# A nanobody interface on very short patch repair endonuclease

The surface that the nanobody covered on very short patch repair endonuclease consisted of an exposed β-strand edge, the helices on either side of it and a histidine-bearing loop. All structures and outcomes described here were computed, and none was tested in the laboratory.

Target sequence: MADCFTVEKRSRIMASIKAKDTKAELIVRRYLFRQGFRFRVNDVRLVGRPDIVLPKYKSVIFIHGCFWHAHQGCKYFTMPRTNREFWERKLQKNRERDQKVCARLLSLGYNVFIVWECELSPPKKREETLQGLVNEIWNSD

Starting nanobody: QLQLVESGGGLVQAGGSMRLSCAASINIRFPLMGWHRQAPGKQRELVAKIVFGGTDYADSVKGRFTISRDNTKNTVYLQMNSLKVEDTAVYYCAAGRSVRRFAYWGQGTQVTVSS

Modelled complex:
């Protein structure tokens, strides 16, 4: 490892690591691609910037991180022990934002689908999750 | 195979209370869960639904029924108070990955309200 990294170079490295595509997003997109779907990713022109947009089915998919969307009862979500009131408010605001975004997308005629990160592990559950998702999309009006 | 399993139905006297439960057979977190009911000779109707922590109720049950969920157990509940004879029906648990459309259904549990 070179020890000559500057703050600017290290910052650019961290920005590239923060690429929009999470492991969960890649898993879902690859599955949809193998099933023959055409889709857009991270369309900034739509309210809520859905992770995946399927124009043919007028459908959007949100892939929810279990912490940030407060997926209660999930092993990937534990309410922080410190600063609990702050985190309760922050996560509640995120939930309210999710509701408003969903309502807006519905008013525009979109079908809105949710997939949680925890539903994509282990591989057997991943397969069941993604088969169910695809079947629901195929049956959407 | 995903199954939704209802429990808690049965016979109850008018004015009484009853709590229905519905659990998913595998650990899946649905964004949409709810209860429908079907009385003999009638169409299935939405009773209550919960999505993103928001709730919605049929007008006929507002103020009497409460839907809630326990995400730690993948369970949804319907608390039914001040029951009336017209609440008699088979009650179905339902769920979906879409926030609008129920795609998975339970087998139903009979609720009978006697006068």

Numbering ran sequentially along each chain rather than by an antibody scheme. Each candidate was built from and compared with the current lead, initially the starting nanobody.

## CDR1 and CDR3 around the strand edge

Pro31→Arg + Arg100→Ser ranked lower than the starting nanobody. Pro31 had rested on target Ile114, while Arg100 had lain against target Leu106 and hydrogen-bonded to Asn111 and the Tyr110 backbone. The candidate could not be placed reliably, so its own contacts were unknown.

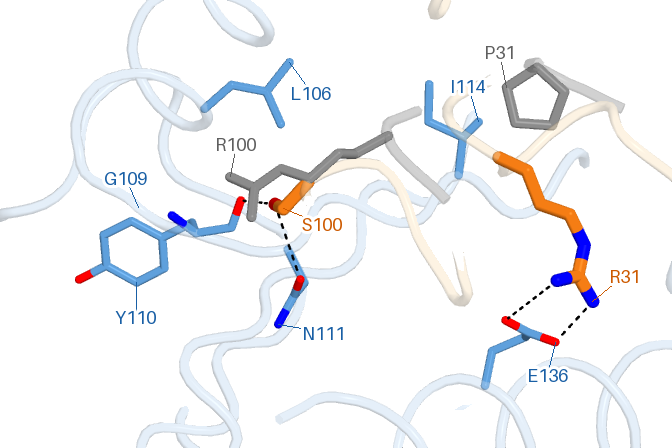
Pro31→Arg + Arg100→Ser, with old side chains gray, new ones orange and target residues, including Leu106, Asn111 and Ile114, blue. The close-ups each come from a single predicted structure, whose polar contacts are dashed; the text goes by what most predictions agree on, which may be fewer bonds.

Arg29→Tyr + Arg97→Asn + Ser98→Tyr was expected to reduce affinity. Arg29 had contacted target His71 and Trp116, Ser98 had touched target Phe113, and Arg97 had formed a salt bridge with target Glu119. No dependable structure emerged, but a neutral asparagine could not have kept that charge pair.

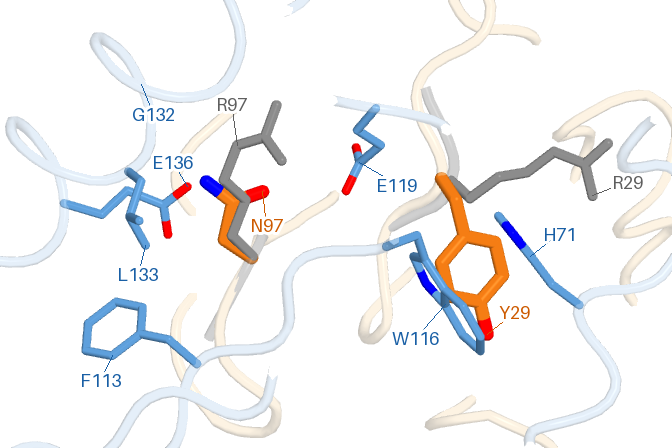
Arg97→Asn + Arg29→Tyr laid onto the earlier pose, near target His71, Trp116 and Glu119.

Arg97→Lys + Tyr104→His also ranked lower. Both original residues had engaged target Glu136, and Arg97 had also lain along target Thr129 and Leu133. Lysine retained the charge without arginine's flat guanidinium group, though the uncertain model left either substitution a possible cause.

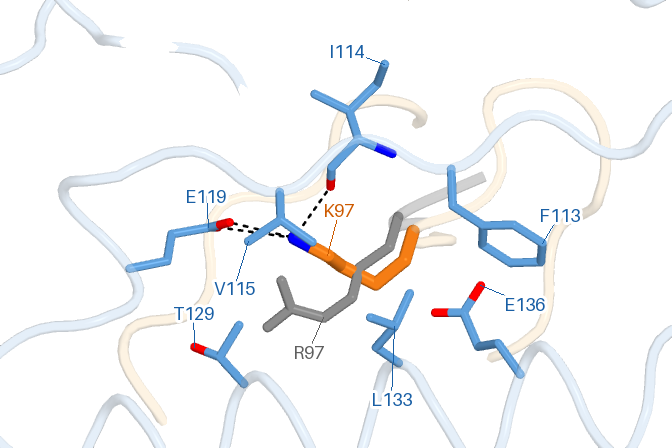
Arg97→Lys among target Glu119, Thr129, Leu133 and Glu136.

Reduced affinity was predicted for Asn27→Leu + Arg29→Asn + Ser98→Pro. The backbones of these positions had hydrogen-bonded to target Lys125, Trp116 and Glu136, respectively. Proline, rigid and lacking an amide hydrogen, may have disturbed CDR3, but no trustworthy pose was available to show it.

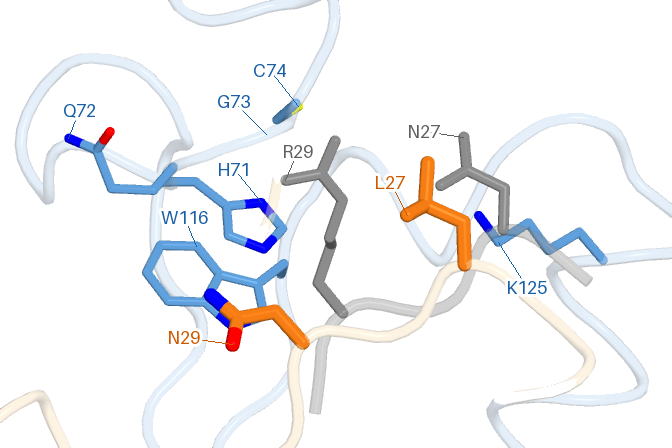
Arg29→Asn + Asn27→Leu beside target His71, Trp116 and Lys125.

Arg29→Phe + Arg101→Gly ranked below the current lead. Arg29 had hydrogen-bonded to the target backbone at Gln72 and Gly73, and Arg101 at Asn139. Neither replacement offered a side-chain donor for such bonds, and the candidate's placement remained unresolved.

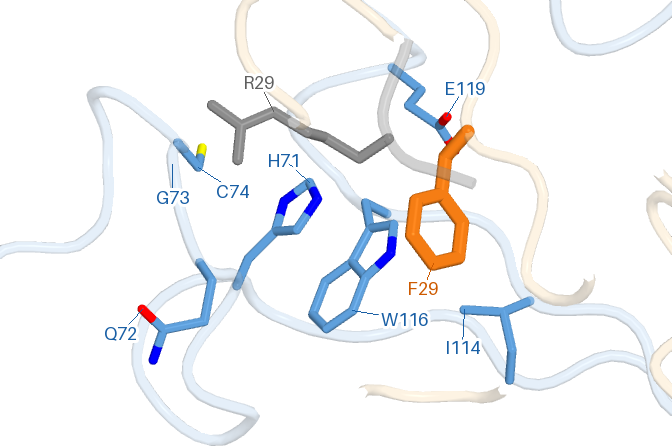
Arg29→Phe near target His71, Gln72, Gly73 and Trp116.

With Ile28→Arg + Arg97→Leu, affinity was expected to fall. Ile28 had only grazed target Glu119, whereas Arg97 had paired with its charge. An arginine in CDR1 apparently did not make up for the one removed from CDR3, although the new contacts could not be determined.

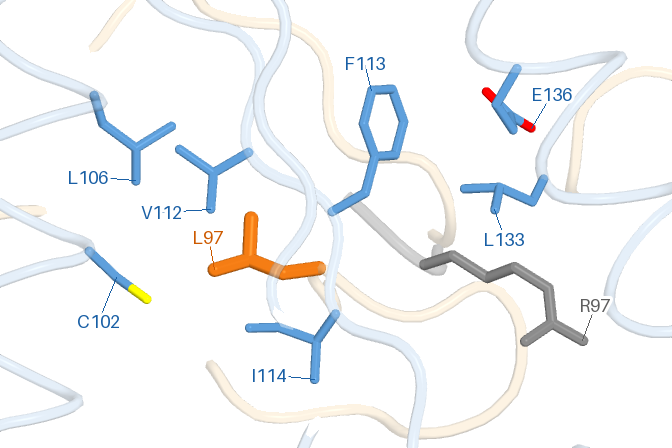
Arg97→Leu with target Phe113, Ile114, Leu133 and Glu136.

Ile28→Leu + Arg29→Ser ranked far higher and became the current lead. Leu28 settled against target Glu119 and Lys125, where isoleucine had made little contact. Ser29 gave up arginine's bonds to target Gln72, Gly73 and Trp116, instead hydrogen-bonding to His71 and, through its own backbone, to Glu119. A small polar residue beside a differently branched aliphatic one may have seated CDR1 better, but their contributions were not separated.

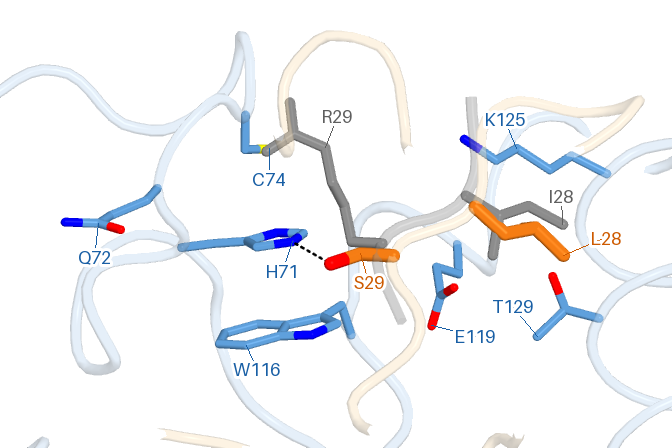
Ile28→Leu + Arg29→Ser beside target His71, Glu119 and Lys125.

## CDR2, its neighbouring loops and the flanking helices

Phe52→His + Arg97→Met + Ser98→Leu ranked far lower than the new lead. Phe52 had touched target Gln99 and Ser98 target Phe113, while Arg97 had formed salt bridges with target Glu119 and Glu136. Methionine offered length without charge, a plausible liability between acidic residues, but the complex was too uncertain to interpret.

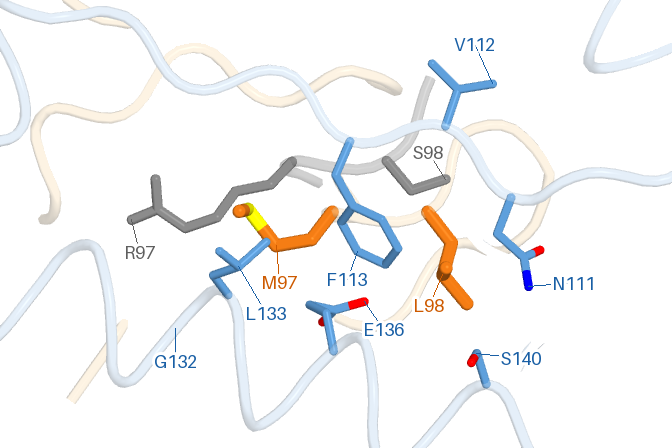
Arg97→Met + Ser98→Leu near target Phe113, Leu133 and Glu136.

Phe52→Asn + Gly53→Tyr + Arg101→Gln was expected to enhance affinity greatly, and all three substitutions were carried forward. Asn52 left target Gln99 to lie against Trp116 and hydrogen-bond to the backbone of His69, Ala70 and Gln72. Where glycine had made no lasting contact, Tyr53 covered target Arg95, Asp98, Gln99 and Cys102. This suggested a useful division of labour, with an amide serving the exposed loop backbone and a ring covering the helix.

Gln101 rested on target Ser140, which arginine had only brushed. Elsewhere, binder Val99 gained contact with target Ile114, while packing was lost between binder Leu28, Ser29 and Thr72 and target Glu119, His71 and Gly73, respectively.

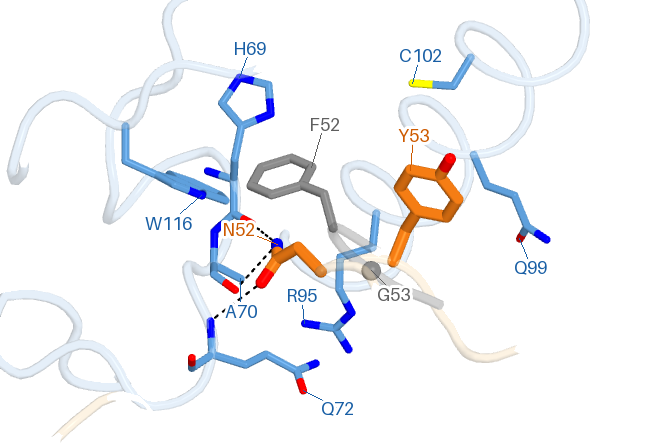
Phe52→Asn + Gly53→Tyr near target His69, Gln72, Arg95 and Gln99, with the old binder laid onto the new pose.

A large reduction in affinity was predicted for Leu28→Tyr + Tyr53→Arg + Arg97→Phe. The nanobody sat differently, with position 28 moving from target Lys125 to Leu106, and position 53 from its helix to the backbone of target Asp141. Phe97 lay on target Gln99, Cys102, Ala103 and Leu106, perhaps a better home for a nonpolar ring than arginine's acidic site.

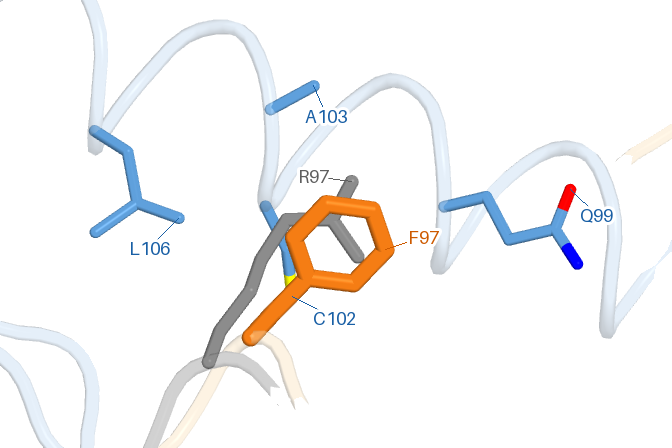
Arg97→Phe against target Gln99, Cys102, Ala103 and Leu106, with the old binder laid onto the new pose.

Pro31→Lys + Asn52→Tyr + Gln101→Arg ranked far lower. Lys31 kept proline's contact with target Ile114 and added Trp116 and a salt bridge to Glu119. Tyr52 exchanged the loop backbone bonds for bonds to target His64 and Asp98, and Arg101 bonded to the backbone of target Asn139. However, binder Arg97 lost its backbone pairing with target Ile114 and its packing against Leu133, and binder Tyr104 lost its bond to target Glu136. The new contacts seemed not to repay these losses.

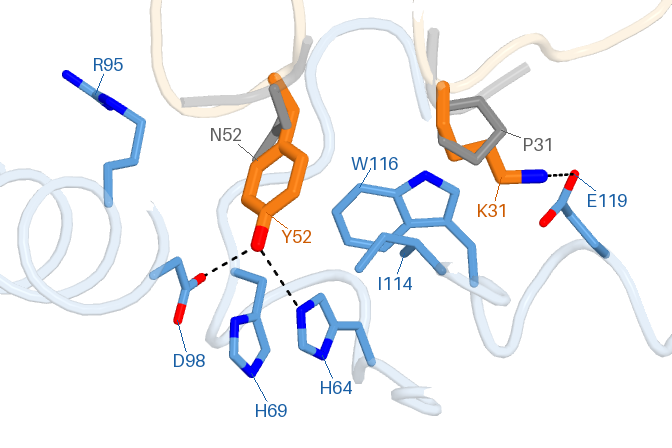
Asn52→Tyr + Pro31→Lys among target His64, Asp98, Trp116 and Glu119.

## The Glu136 helix and the Leu106 patch

Asn27→Gln + Arg97→Asn + Val99→Ile was expected to reduce affinity sharply. In the lead, the Asn27 backbone bonded to target Lys125, Arg97 paired with target Glu136, and Val99 nestled among target Cys102, Leu106, Val112 and Ile114. Lost charge or added bulk could have been responsible, but the modelling gave no reliable arrangement.

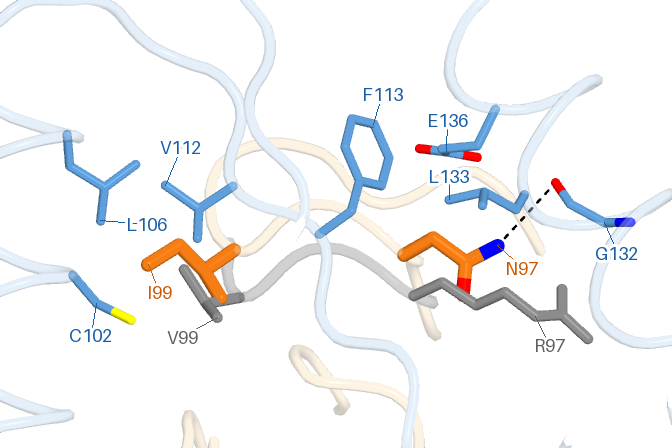
Arg97→Asn + Val99→Ile with target Cys102, Leu106, Val112 and Glu136.

Leu28→Gly + Gly54→Glu + Arg97→His ranked lower. Gly28 lost leucine's packing against target Lys125, and Glu54, at a previously unengaged position, scarcely reached target Gln99. His97 preserved the backbone pairing with target Ile114 and hydrogen-bonded to Glu119 and Glu136, but made no salt bridge. Despite gains elsewhere, including binder Tyr53 against target Gln72, binder Asn52 lost its bonds to the target loop, which may have added to the cost.

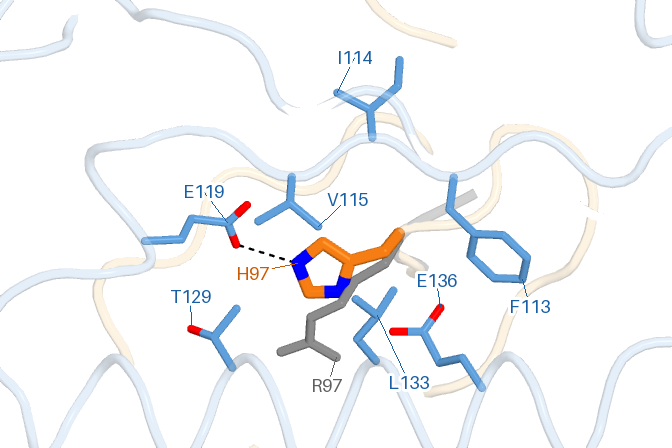
Arg97→His beside target Ile114, Glu119 and Glu136.

Pro31→Trp + Tyr53→Ser + Arg97→Gln ranked far below the current lead. It put a bulky ring where proline had met target Ile114, removed the ring covering target Arg95 and Gln99, and neutralized the partner of target Glu136. Any of these could have mattered, and no clear binding mode emerged.

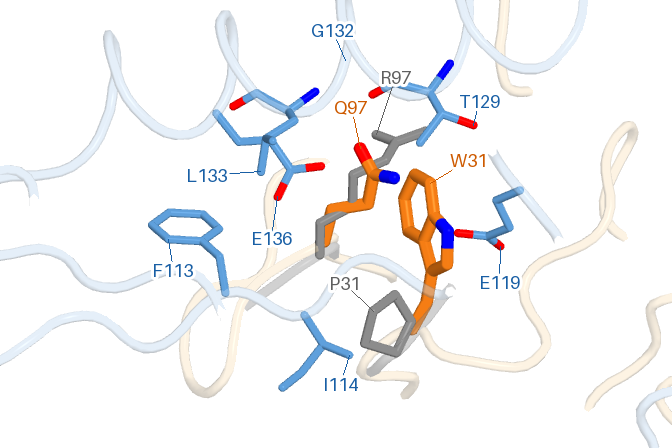
Arg97→Gln + Pro31→Trp laid onto the earlier pose, near target Ile114, Glu119 and Glu136.

For Arg97→Trp + Arg100→Ile, predicted affinity dropped steeply. The nanobody shifted: Trp97 still paired with the backbone of target Ile114, but its side chain occupied the patch around Cys102, Leu106 and Val112 that binder Val99 had filled. Position 100 moved from target Leu106 to Thr129. As with phenylalanine, a large hydrophobic ring at position 97 appeared to prefer the nonpolar patch.

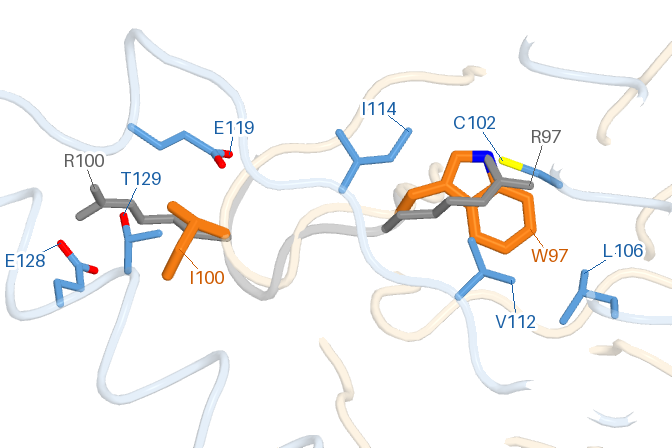
Arg97→Trp + Arg100→Ile near target Leu106, Ile114 and Thr129, with the old binder laid onto the new pose.

## The His71 loop and the strand edge

Ser29→Arg + Tyr53→His ranked much lower. It replaced the serine that had hydrogen-bonded to target His71 and put a smaller, more polar ring where tyrosine had spanned the helix from target Arg95 to Cys102. The result was consistent with the earlier gains at these positions, but without a credible pose the contacts could not explain it.

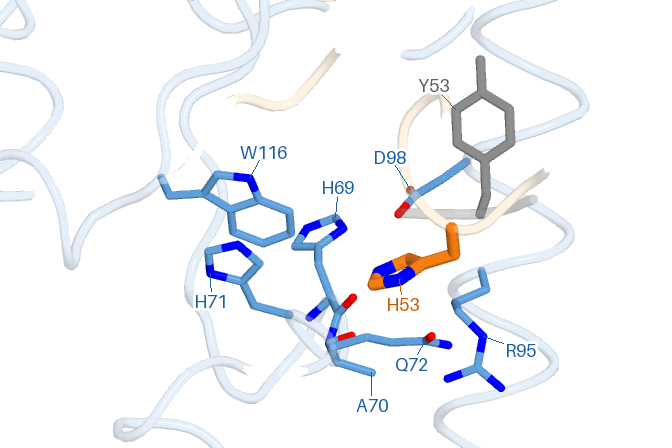
Tyr53→His laid onto the earlier pose, near target His69, Gln72, Arg95 and Asp98.

Val99→Thr + Arg100→Ile was expected to reduce affinity greatly. Both original residues had touched target Leu106, and Val99 had also paired backbone to backbone with target Val112. Threonine, although shaped like valine, would have brought a hydroxyl into a nonpolar site. That remained an inference, since the candidate's position was uncertain and Arg100 had changed too.

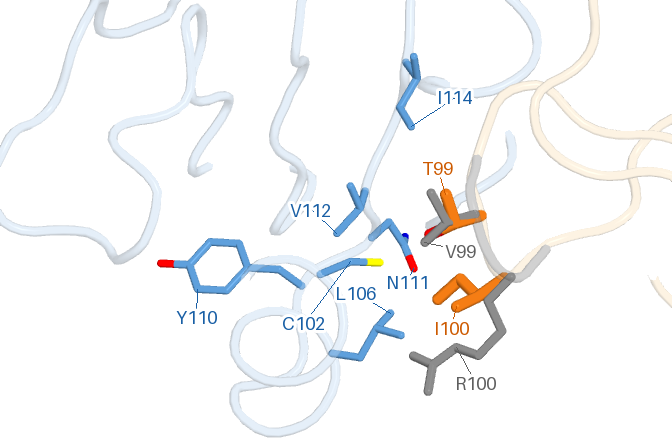
Val99→Thr + Arg100→Ile among target Leu106, Asn111, Val112 and Ile114.

## The whole interface

The highest-ranked design carried Ile28→Leu + Arg29→Ser + Phe52→Asn + Gly53→Tyr + Arg101→Gln. It ranked far higher than the starting nanobody, and its interface was predicted with confidence.

Final nanobody: QLQLVESGGGLVQAGGSMRLSCAASINLSFPLMGWHRQAPGKQRELVAKIVNYGTDYADSVKGRFTISRDNTKNTVYLQMNSLKVEDTAVYYCAAGRSVRQFAYWGQGTQVTVSS

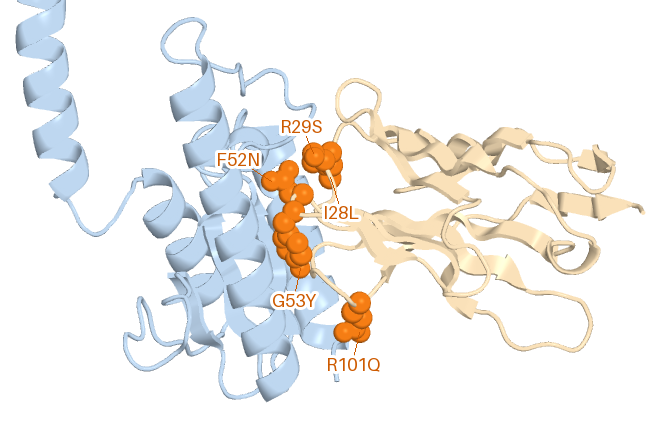
The final complex, with the target pale blue, the binder pale orange and side chains that differ from the start as orange spheres.

The predictions favored a CDR3 whose backbone paired with the target strand at Val112 and Ile114. They favored arginine at binder position 97, lying along target Leu133 and pairing with Glu136, and a compact nonpolar valine at 99 for the patch around target Leu106. Binder Arg100, Gln101 and Tyr104 added contacts around this core.

In CDR2, the preferred combination was a short amide at 52 for the target's loop backbone and tyrosine at 53 for the adjacent helix. In CDR1, it was leucine at 28 against target Lys125, a small polar serine at 29 for target His71, and proline at 31 over target Ile114.

The predictions argued against replacing binder Arg97, even with lysine, and against large residues at 31, a polar residue at 99, or new contacts gained at the expense of backbone hydrogen bonds. Because every candidate combined substitutions, these preferences were inferred from combinations and were not established for any position alone.